# Redesigning a helical minibinder for a bacterial PH domain-containing protein

The starting design was a 90-residue minibinder that laid its first and third helices against a PH domain-containing protein from a Thermoleophilaceae bacterium. Every structure and every effect on binding described here was computed, and none was measured.

Target sequence: MDTRTVLGELGDLVEESEEVLDMAAGINAGHDGVIVVTDRRLVFIAPRRKLSLRHDKVTSVEVKGRRLGTRIVVSLPEGRTTFSGIRQRHANDLAELVRERTPAAG

Starting design: SSPLIQALFAFARTLIADAEADIVANKARAKDPNFSKRERRRARRMAKKHAKTKDDVRKELEKLDPDDLDRAGFELLIDLIVALIKVLAE

Structure prediction before any mutation:
Amino acid sequence: MDTRTVLGELGDLVEESEEVLDMAAGINAGHDGVIVVTDRRLVFIAPRRKLSLRHDKVTSVEVKGRRLGTRIVVSLPEGRTTFSGIRQRHANDLAELVRERTPAAG
Amino acid sequence: SSPLIQALFAFARTLIADAEADIVANKARAKDPNFSKRERRRARRMAKKHAKTKDDVRKELEKLDPDDLDRAGFELLIDLIVALIKVLAE
């Protein structure tokens, strides 16, 4: 499945009441794909990799690195995952959207 | 004009802005004596490639109406986004 097919299927992945807030190109686990942040979750879509991380399960979001090497590290109770290949401006914006929807500590 | 179609148009515009930023950065690198001759030539080639794809995509995107997008228009929108993603990944 190529990127075109994955993007074409995005309408089936996102629920009708779910609002898409932002999208960015990125890399996860060595796969080039698209990061989609909705009001409910962070979705990563690539030909051979799909990942869905509900905001209410995220424990932290960190932006690391410099302009051309920026990464987003998302932590969950079961572990961490990293999105790379993202522009720093976009990484900060995406991280903020997720943090705003992550439960407060406590 | 579904929220998803609006988000896809916004994504395409973001990718165009990224290509514009890359063009500026590559043009600056092409003139920077701190980079090797080979690196400066590569920067020039990349700036031209980004410019061509960005201009082609912008023209085609302007023909589309997010409020009146049929199936052919949607397929074109996806193709334009893919083209931008590919050139930015190089």
């Amino acid at each position: 499945m190529d990127t075109r097919t994955v993007l074409g299927e995005l309408g089936d992945l996102v629920e009708e009441s779910e609002e898409v807030l932002d999208m960015a190109a990125g890399i996860n686990a060595g796969h080039d794909g698209v990061i989609v942040v909705t009001d409910r979750r962070l979705v990563f879509i690539a030909p051979r990799r799909k990942l869905s991380l509900r905001h209410d399960k995220v424990t932290s979001v960190e932006v690391k690195g410099r302009r051309l090497g920026t990464r987003i590290v998302v932590s969950l109770p079961e572990g961490r995952t990293t999105f790379s290949g993202i522009r720093q401006r976009h990484a900060n914006d995406l991280a903020e959207l997720v943090r705003e929807r992550t439960p407060a500590a406590g | 004009s579904s929220p998803l179609i609006q988000a896809l148009f916004a994504f395409a515009r973001t990718l165009i802005a990224d290509a514009e930023a890359d063009i500026v950065a590559n043009k600056a690198r092409a003139k920077d004596p701190n980079f090797s001759k080979r690196e400066r030539r590569r920067a020039r080639r990349m700036a031209k490639k980004h410019a061509k794809t960005k201009d082609d995509v912008r023209k085609e995107l302007e023909k589309l109406d997010p409020d009146d997008l049929d199936r052919a228009g949607f397929e074109l929108l996806i193709d334009l986004i893919v083209a931008l993603i590919k050139v930015l990944a190089e």

Helix 1 of the binder began with a nonpolar face. Its Leu4 rested on the target's Leu10, Ala7 on Val20, Leu8 on Met23, and Phe11 on the strand residues Met23, Ala24 and Val34. Farther along, the binder's Thr14, Asp18 and Asp22 met a patch formed by the target's Arg87, Arg89 and His90.

Helix 3 lay along a helix near the target's N-terminus. The binder's Phe74, Ile78 and Val82 covered the target's Thr3, Arg4, Leu7 and Gly8 between them, while its Glu75 and Asp79 formed salt bridges with Arg4.

Each step introduced one or more substitutions into the incumbent, the best design so far, and the variant was compared with it.

## Around the target's arginines

Step 1 combined D18N and V82W. Asp18 had lain against the target's Arg87, formed a salt bridge with Arg89 and hydrogen-bonded to His90, while Val82 had rested on the target's Thr3 and Arg4. In terms of predicted binding, the pair was a step backward from the incumbent. The variant could not be placed reliably, so its contacts were unknown. Asparagine keeps the shape of aspartate but lacks its charge, and tryptophan needs far more room than valine. Either change could have been responsible.

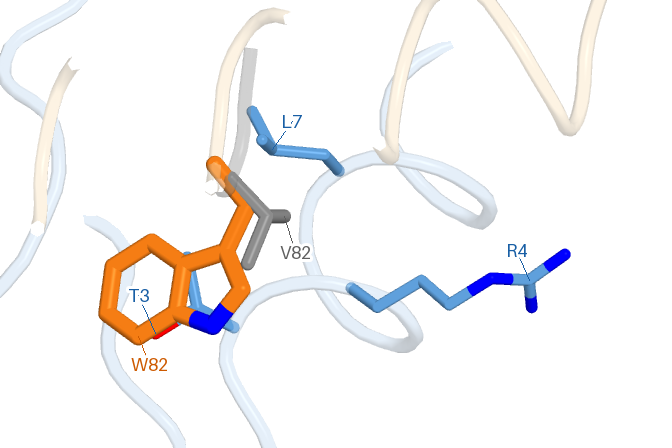
V82W, with the variant laid onto the earlier pose, showing the old side chain in gray, the new one in orange and the target's Thr3, Arg4 and Leu7 in blue. Throughout, dashed lines are the polar contacts of just the one model drawn; the description keeps to bonds found in a majority of the models.

Step 2 made D18T, E75W and I78H. Besides Asp18, this replaced Glu75, a salt-bridge partner of the target's Arg4, and Ile78, which had covered the target's Arg4 and Leu7. The variant was predicted to perform worse than the incumbent, and its position on the target was uncertain. Removing two carboxylates that faced arginines and putting a polar ring against a leucine were all plausible costs.

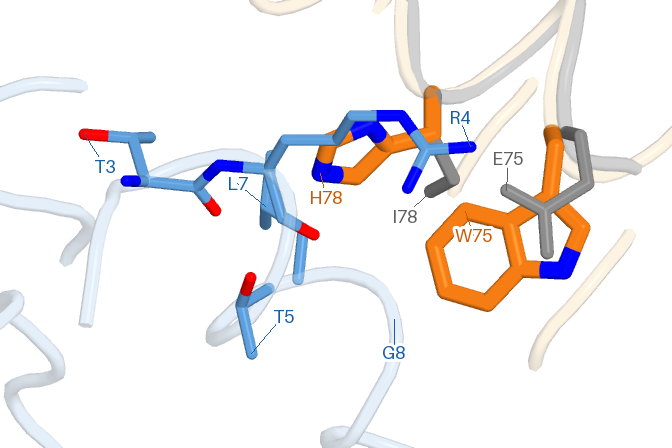
I78H and E75W, superposed on the earlier pose, near the target's Arg4, Leu7 and Gly8.

## The nonpolar faces of helices 1 and 3

Step 3 paired F11Y with F74D. Phe11 had sat on the target's Met23, Ala24 and Val34, and Phe74 over the target's Gly8. Modelled with the target, the variant appeared to be a much weaker binder, with no dependable pose. Both substitutions brought polar groups to nonpolar contacts. A hydroxyl or carboxylate that gives up water without finding a partner is costly, which may explain the loss.

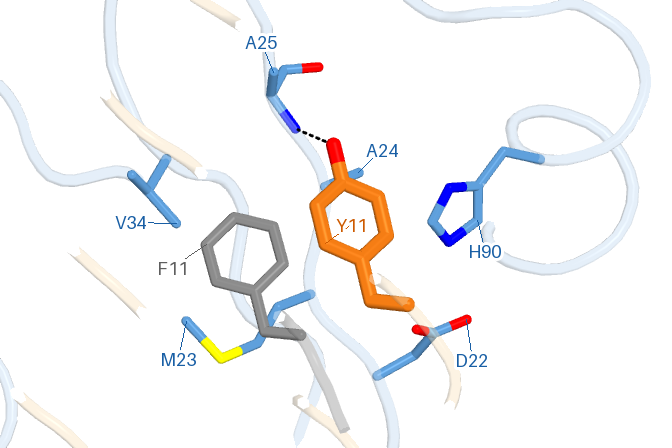
F11Y among the target's Met23, Ala24, Ala25 and Val34.

Step 4 changed the same two phenylalanines with F11L and F74L. In the prediction, this variant behaved as a compromised binder, though the loss was smaller than in step 3. Again no trustworthy arrangement emerged. Because leucine is also hydrophobic, the result suggested that size or a flat ring mattered at one or both positions.

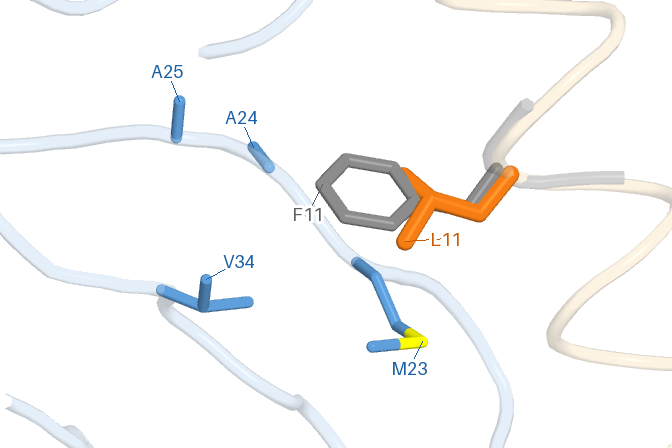
F11L, overlaid on the earlier pose, beside the target's Met23, Ala24 and Val34.

Step 5 repeated F11Y and F74D and added I81L, at a residue that had only grazed the target's Leu7. For predicted binding, the combination was a long step backward, and the complex remained ill defined. The result resembled step 3, so leucine at position 81 evidently did not make up for the other two substitutions.

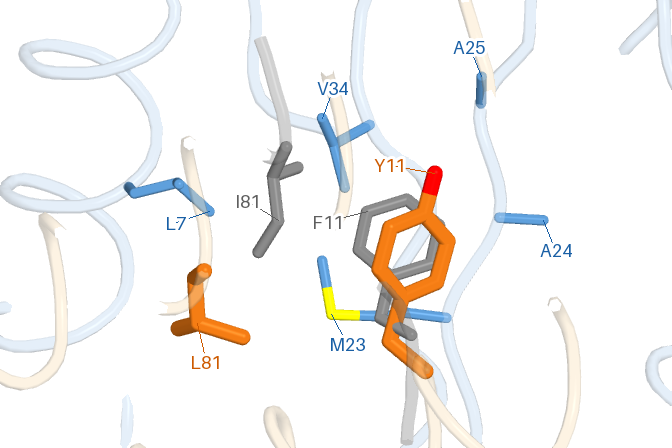
F11Y and I81L, with the target's Leu7, Met23, Ala24 and Val34.

Step 6 made F11P alone, removing the ring that had covered the target's Met23, Ala24 and Val34. The variant was computed to perform worse than the incumbent and had no well-determined pose. Here the loss could be assigned to position 11. Proline, however, both shrinks the side chain and breaks a helical backbone hydrogen bond, so the cause could have been lost packing, a distorted helix or both.

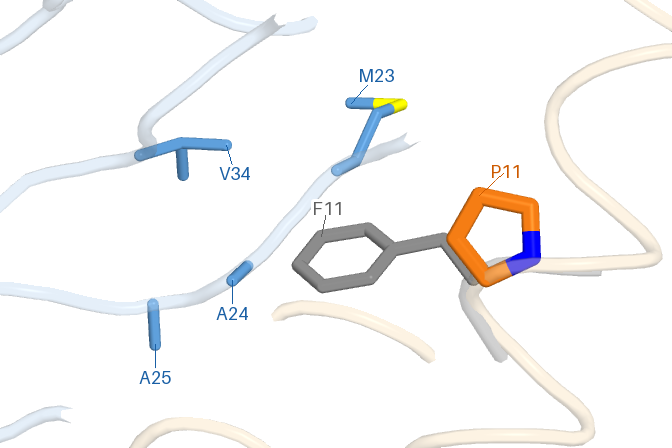
F11P, set onto the earlier pose, facing the target's Met23, Ala24 and Val34.

Step 7 introduced L88M near the end of helix 3, where Leu88 had just brushed the target's Arg87. In the modelled complex, the variant seemed a weaker binder, and its placement was unreliable. So slight an original contact did not explain the loss.

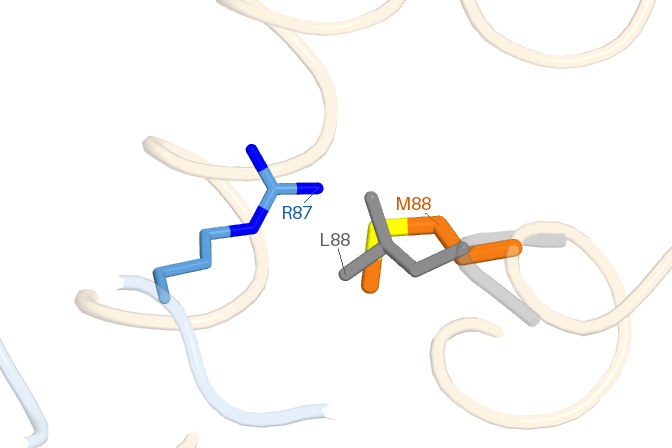
L88M near the target's Arg87.

Step 8 combined L4N and D22H. Leu4 had rested on the target's Leu10, and Asp22 had formed a salt bridge with the target's Arg87. The variant was predicted to be a severely compromised binder, and no convincing complex was obtained. An amide is a poor partner for leucine, and histidine offers no negative charge to arginine, so helix 1 may have loosened at two separate points.

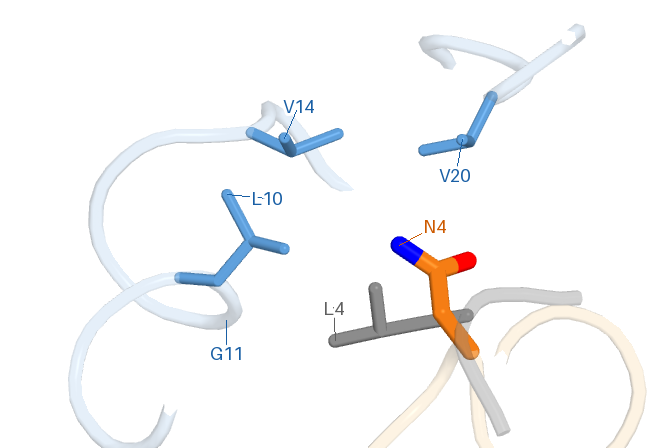
L4N, laid onto the earlier pose, near the target's Leu10, Gly11 and Val20.

Step 9 joined L4N to I78T and L88Y. Leu4 had contacted the target's Leu10, Ile78 its Arg4 and Leu7, and Leu88, faintly, its Arg87. In terms of computed binding, the set fell far behind the incumbent, and its pose was doubtful. Smaller, more polar residues at positions 4 and 78 probably covered the target's leucines poorly. L4N had now appeared in two large losses, although never by itself.

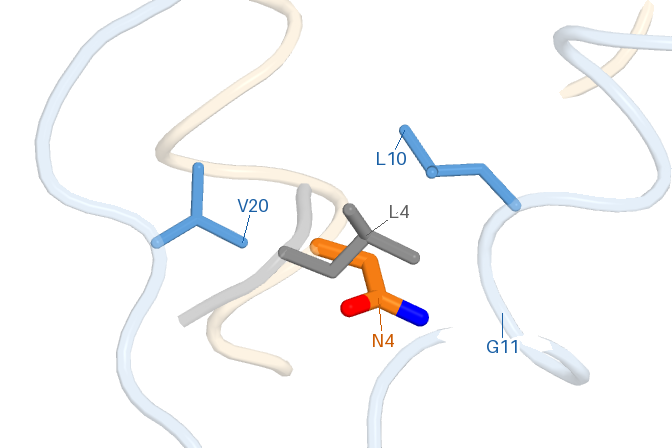
L4N, superposed on the earlier pose, with the target's Leu10, Gly11 and Val20.

Step 10 made F11N and I81L, replacing the ring on the target's Met23, Ala24 and Val34 and the isoleucine at the edge of its Leu7. The variant was expected to perform worse against the target and could not be positioned with confidence. A small polar amide seemed ill suited to the nonpolar strand surface, though a contribution from I81L could not be excluded.

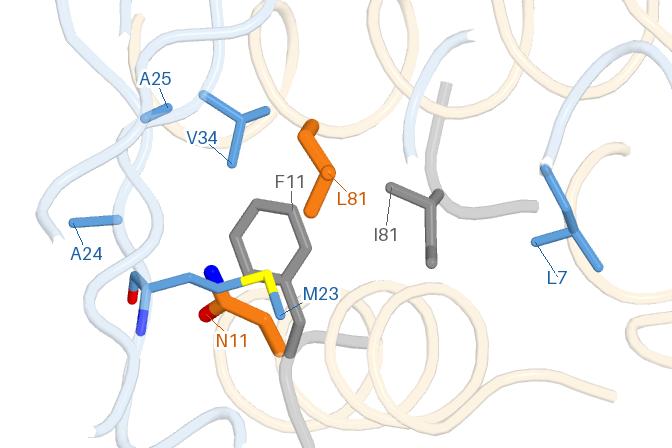
F11N and I81L beside the target's Leu7, Met23, Ala24 and Val34.

Step 11 brought together L8G, F11M and I78D. Leu8 and Phe11 had shared the target's Met23, with Phe11 also reaching Ala24 and Val34, while Ile78 had covered the target's Arg4 and Leu7. As modelled, the variant seemed a far weaker binder and lacked a credible pose. Glycine removes a side chain and destabilizes helices, methionine is more flexible than phenylalanine, and aspartate suits a neighboring arginine but not a leucine. Nonpolar packing had probably suffered on both helices.

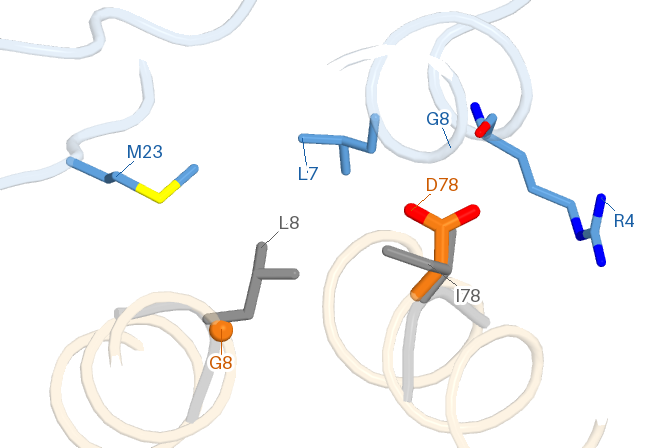
I78D and L8G, overlaid on the earlier pose, with the target's Arg4, Leu7 and Met23.

## Helix 1 and the target's loops

Step 12 made A21E in the starting design, which was still the incumbent. Ala21 had no lasting contact with the target. The variant behaved in the prediction as a greatly improved binder and became the new incumbent.

Glu21 formed salt bridges with both Arg87 and Arg89 of the target, and the binder's Asp18 gained a hydrogen bond to Arg87 involving the backbone. Position 21 lay about one helical turn from Asp18 and next to Asp22. The longer, negatively charged side chain apparently completed an acidic cluster opposite the two arginines without sacrificing an existing contact.

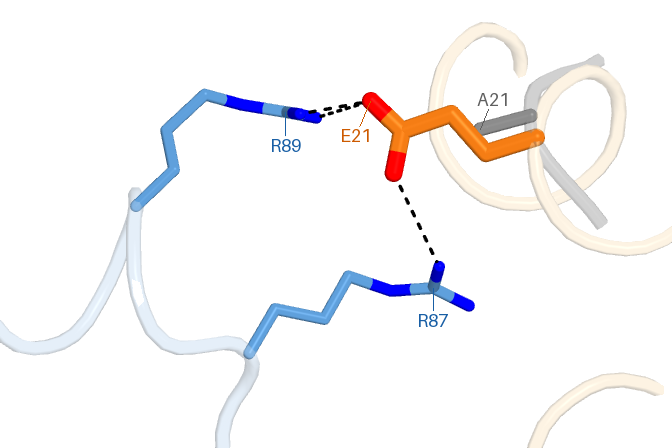
A21E with the target's Arg87 and Arg89.

Step 13 introduced A7G into this new incumbent, removing the methyl group that had rested on the target's Val20. For predicted binding, it was a large step backward. Gly7 barely reached the target's Val20 and Met23, and three turns away the binder's Asp18 lost both its hydrogen bond and its packing with the target's His90. The methyl group may have helped seat the whole helix, and the flexibility of glycine may have added to the cost.

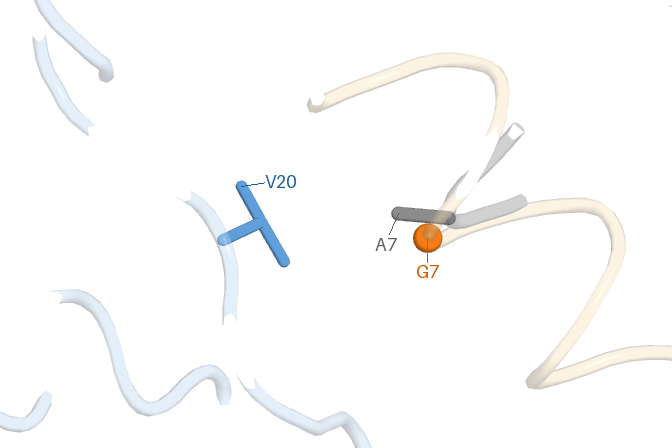
A7G opposite the target's Val20.

## Helix 3 and the rim of the interface

Step 14 combined V82A and K86D. Val82 had lain on the target's Thr3 and Arg4, whereas Lys86 had made no persistent contact. The variant was predicted to perform better than the incumbent and replaced it, carrying both substitutions forward along with A21E.

Ala82 kept the contacts with Thr3 and Arg4, Asp86 hydrogen-bonded to Thr3, and the binder's Ile85 now rested on the target's Thr3 and Ala25. A smaller residue at position 82 may have let the helix settle closer, which would also fit the loss seen when tryptophan was among the changes in step 1. Aspartate, for its part, supplied a hydrogen-bond acceptor for the threonine. Neither substitution was tested alone, so the credit belonged to the pair.

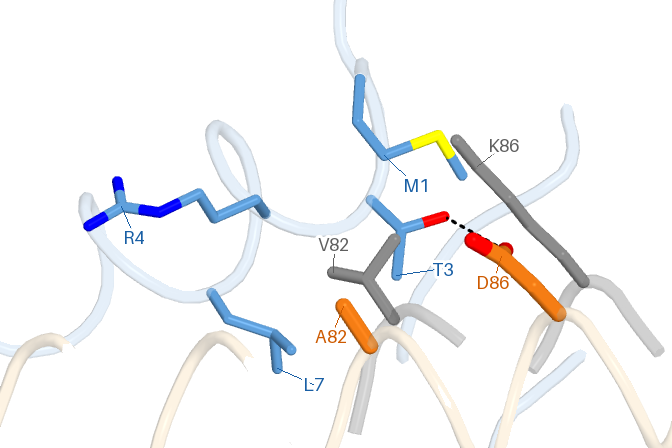
V82A and K86D near the target's Met1, Thr3, Arg4 and Leu7.

Step 15 made R29I, far along helix 1, where Arg29 had no regular contact with the target. Modelled in the complex, the variant seemed no different as a binder and was not kept. Ile29 made no regular contact either, so the position probably lay beyond the interface.

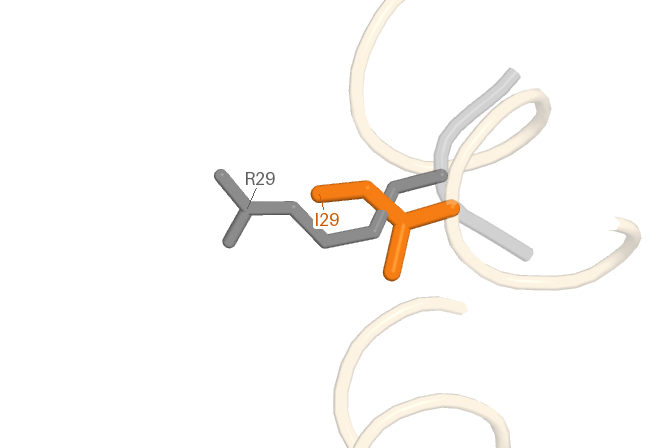
R29I, with no target residue close enough to be drawn.

Step 16 introduced A17E at another helix 1 position without a stable partner on the target. The variant was computed to be equivalent to the incumbent, which stayed in place. Glu17 only skimmed the target's Arg89 and formed no salt bridge. The contrast with A21E suggested that negative charge near this patch helped only when the side chain could properly engage an arginine.

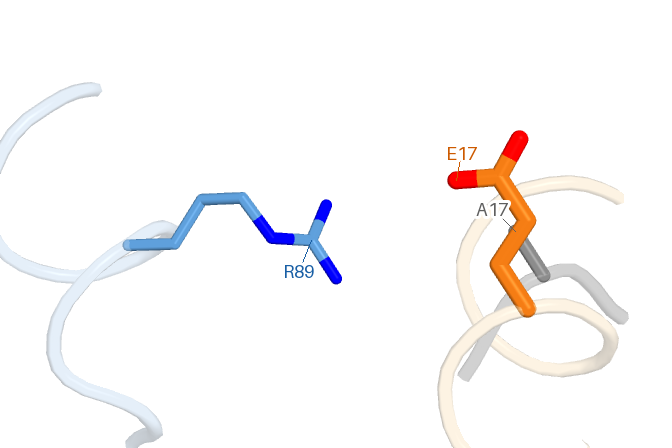
A17E near the target's Arg89.

Step 17 tried A17E together with A25I. Neither of these binder alanines had been in steady contact with the target. In terms of predicted binding, the pair was neither a gain nor a loss, and it was set aside. Glu17 again grazed the target's Arg89, while Ile25 found no partner, so its added hydrophobic surface apparently went unused.

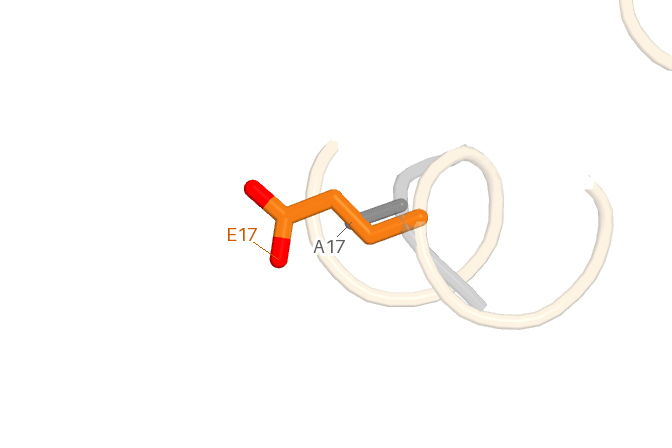
A17E, in a view with no target residue near enough to be drawn.

Step 18 made A83T on helix 3, where Ala83 had not consistently touched the target. The variant was predicted to perform on par with the incumbent and was not adopted. Thr83 lightly touched the target's Arg4, and the binder's Glu75 lost its salt bridge to that arginine. Either the changes offset each other, or that bridge mattered little while the binder's Asp79 remained nearby.

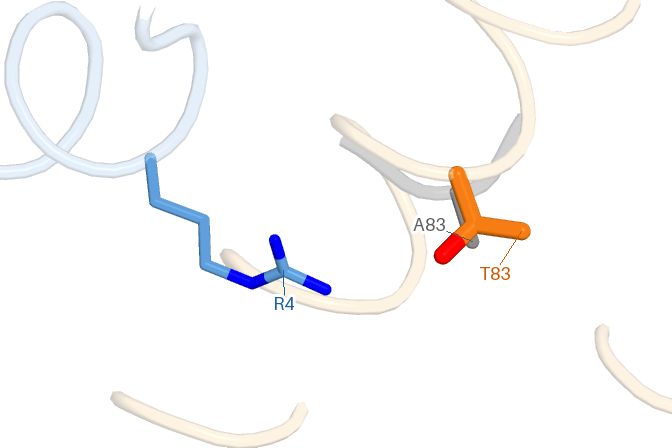
A83T beside the target's Arg4.

Step 19 combined Q6N, E62K and I81V. Gln6 on helix 1 and Glu62 on helix 2 had no sustained target contacts, while Ile81 by now rested on the target's Leu7. In the modelled complex, the variant seemed a stronger binder, and it became the incumbent.

Val81 kept the contact with Leu7, Asn6 and Lys62 stayed clear of the target, and the binder's Pro3 came to rest on the target's Glu19. A slight reseating of the helices was possible, but the contacts did not show which substitution produced the gain.

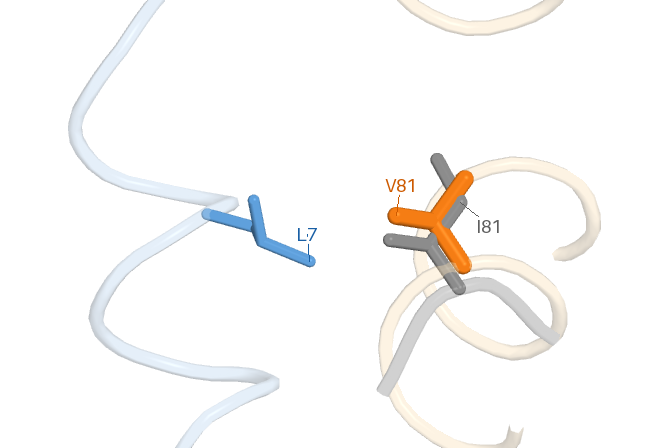
I81V against the target's Leu7.

## The resulting design

The best design overall was the product of step 19. It carried Q6N, A21E, E62K, I81V, V82A and K86D, had a confidently modelled interface, and was predicted to bind far better than the starting design.

Final design: SSPLINALFAFARTLIADAEEDIVANKARAKDPNFSKRERRRARRMAKKHAKTKDDVRKELKKLDPDDLDRAGFELLIDLVAALIDVLAE

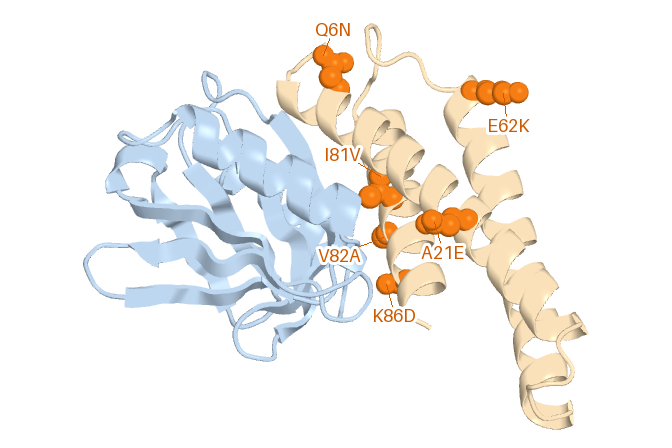
The whole final complex, with the target in pale blue, the binder in pale orange and the side chains that differ from the start as orange spheres.

## What this target wants from a binder

The predictions favored acidic side chains opposite the target's Arg87 and Arg89. In the final design, the binder's Asp18 and Glu21 each paired with both arginines, Asp22 paired with Arg87, and Thr14 and Asp18 met the target's His90. Glutamate at position 21 gave the one large predicted gain, whereas at position 17 it made no evident difference.

They also favored an intact nonpolar face on helix 1, with Leu4 on the target's Leu10, Ala7 on Val20, Leu8 on Met23, and Phe11 on Met23 and Ala24. Every variant that replaced Phe11 fared worse, although only proline was tested alone.

On helix 3, the favored arrangement placed hydrophobic Ile78 and Val81 on the target's Leu7, and acidic Glu75 and Asp79 at its Arg4. Around the target's Thr3 sat a small Ala82, a nonpolar Ile85 and a hydrogen-bonding Asp86. Phe74 was no longer among the final contacts, but every variant that replaced it, always together with Phe11, had lost ground.

The predictions argued directly against glycine at binder position 7, proline at 11 and methionine at 88. On the weaker evidence of combined substitutions, they also discouraged polar residues at the nonpolar contacts, great bulk at position 82 and removal of the charge at positions 18 and 22. Hydrophobic residues added where they could not reach the target brought no predicted benefit.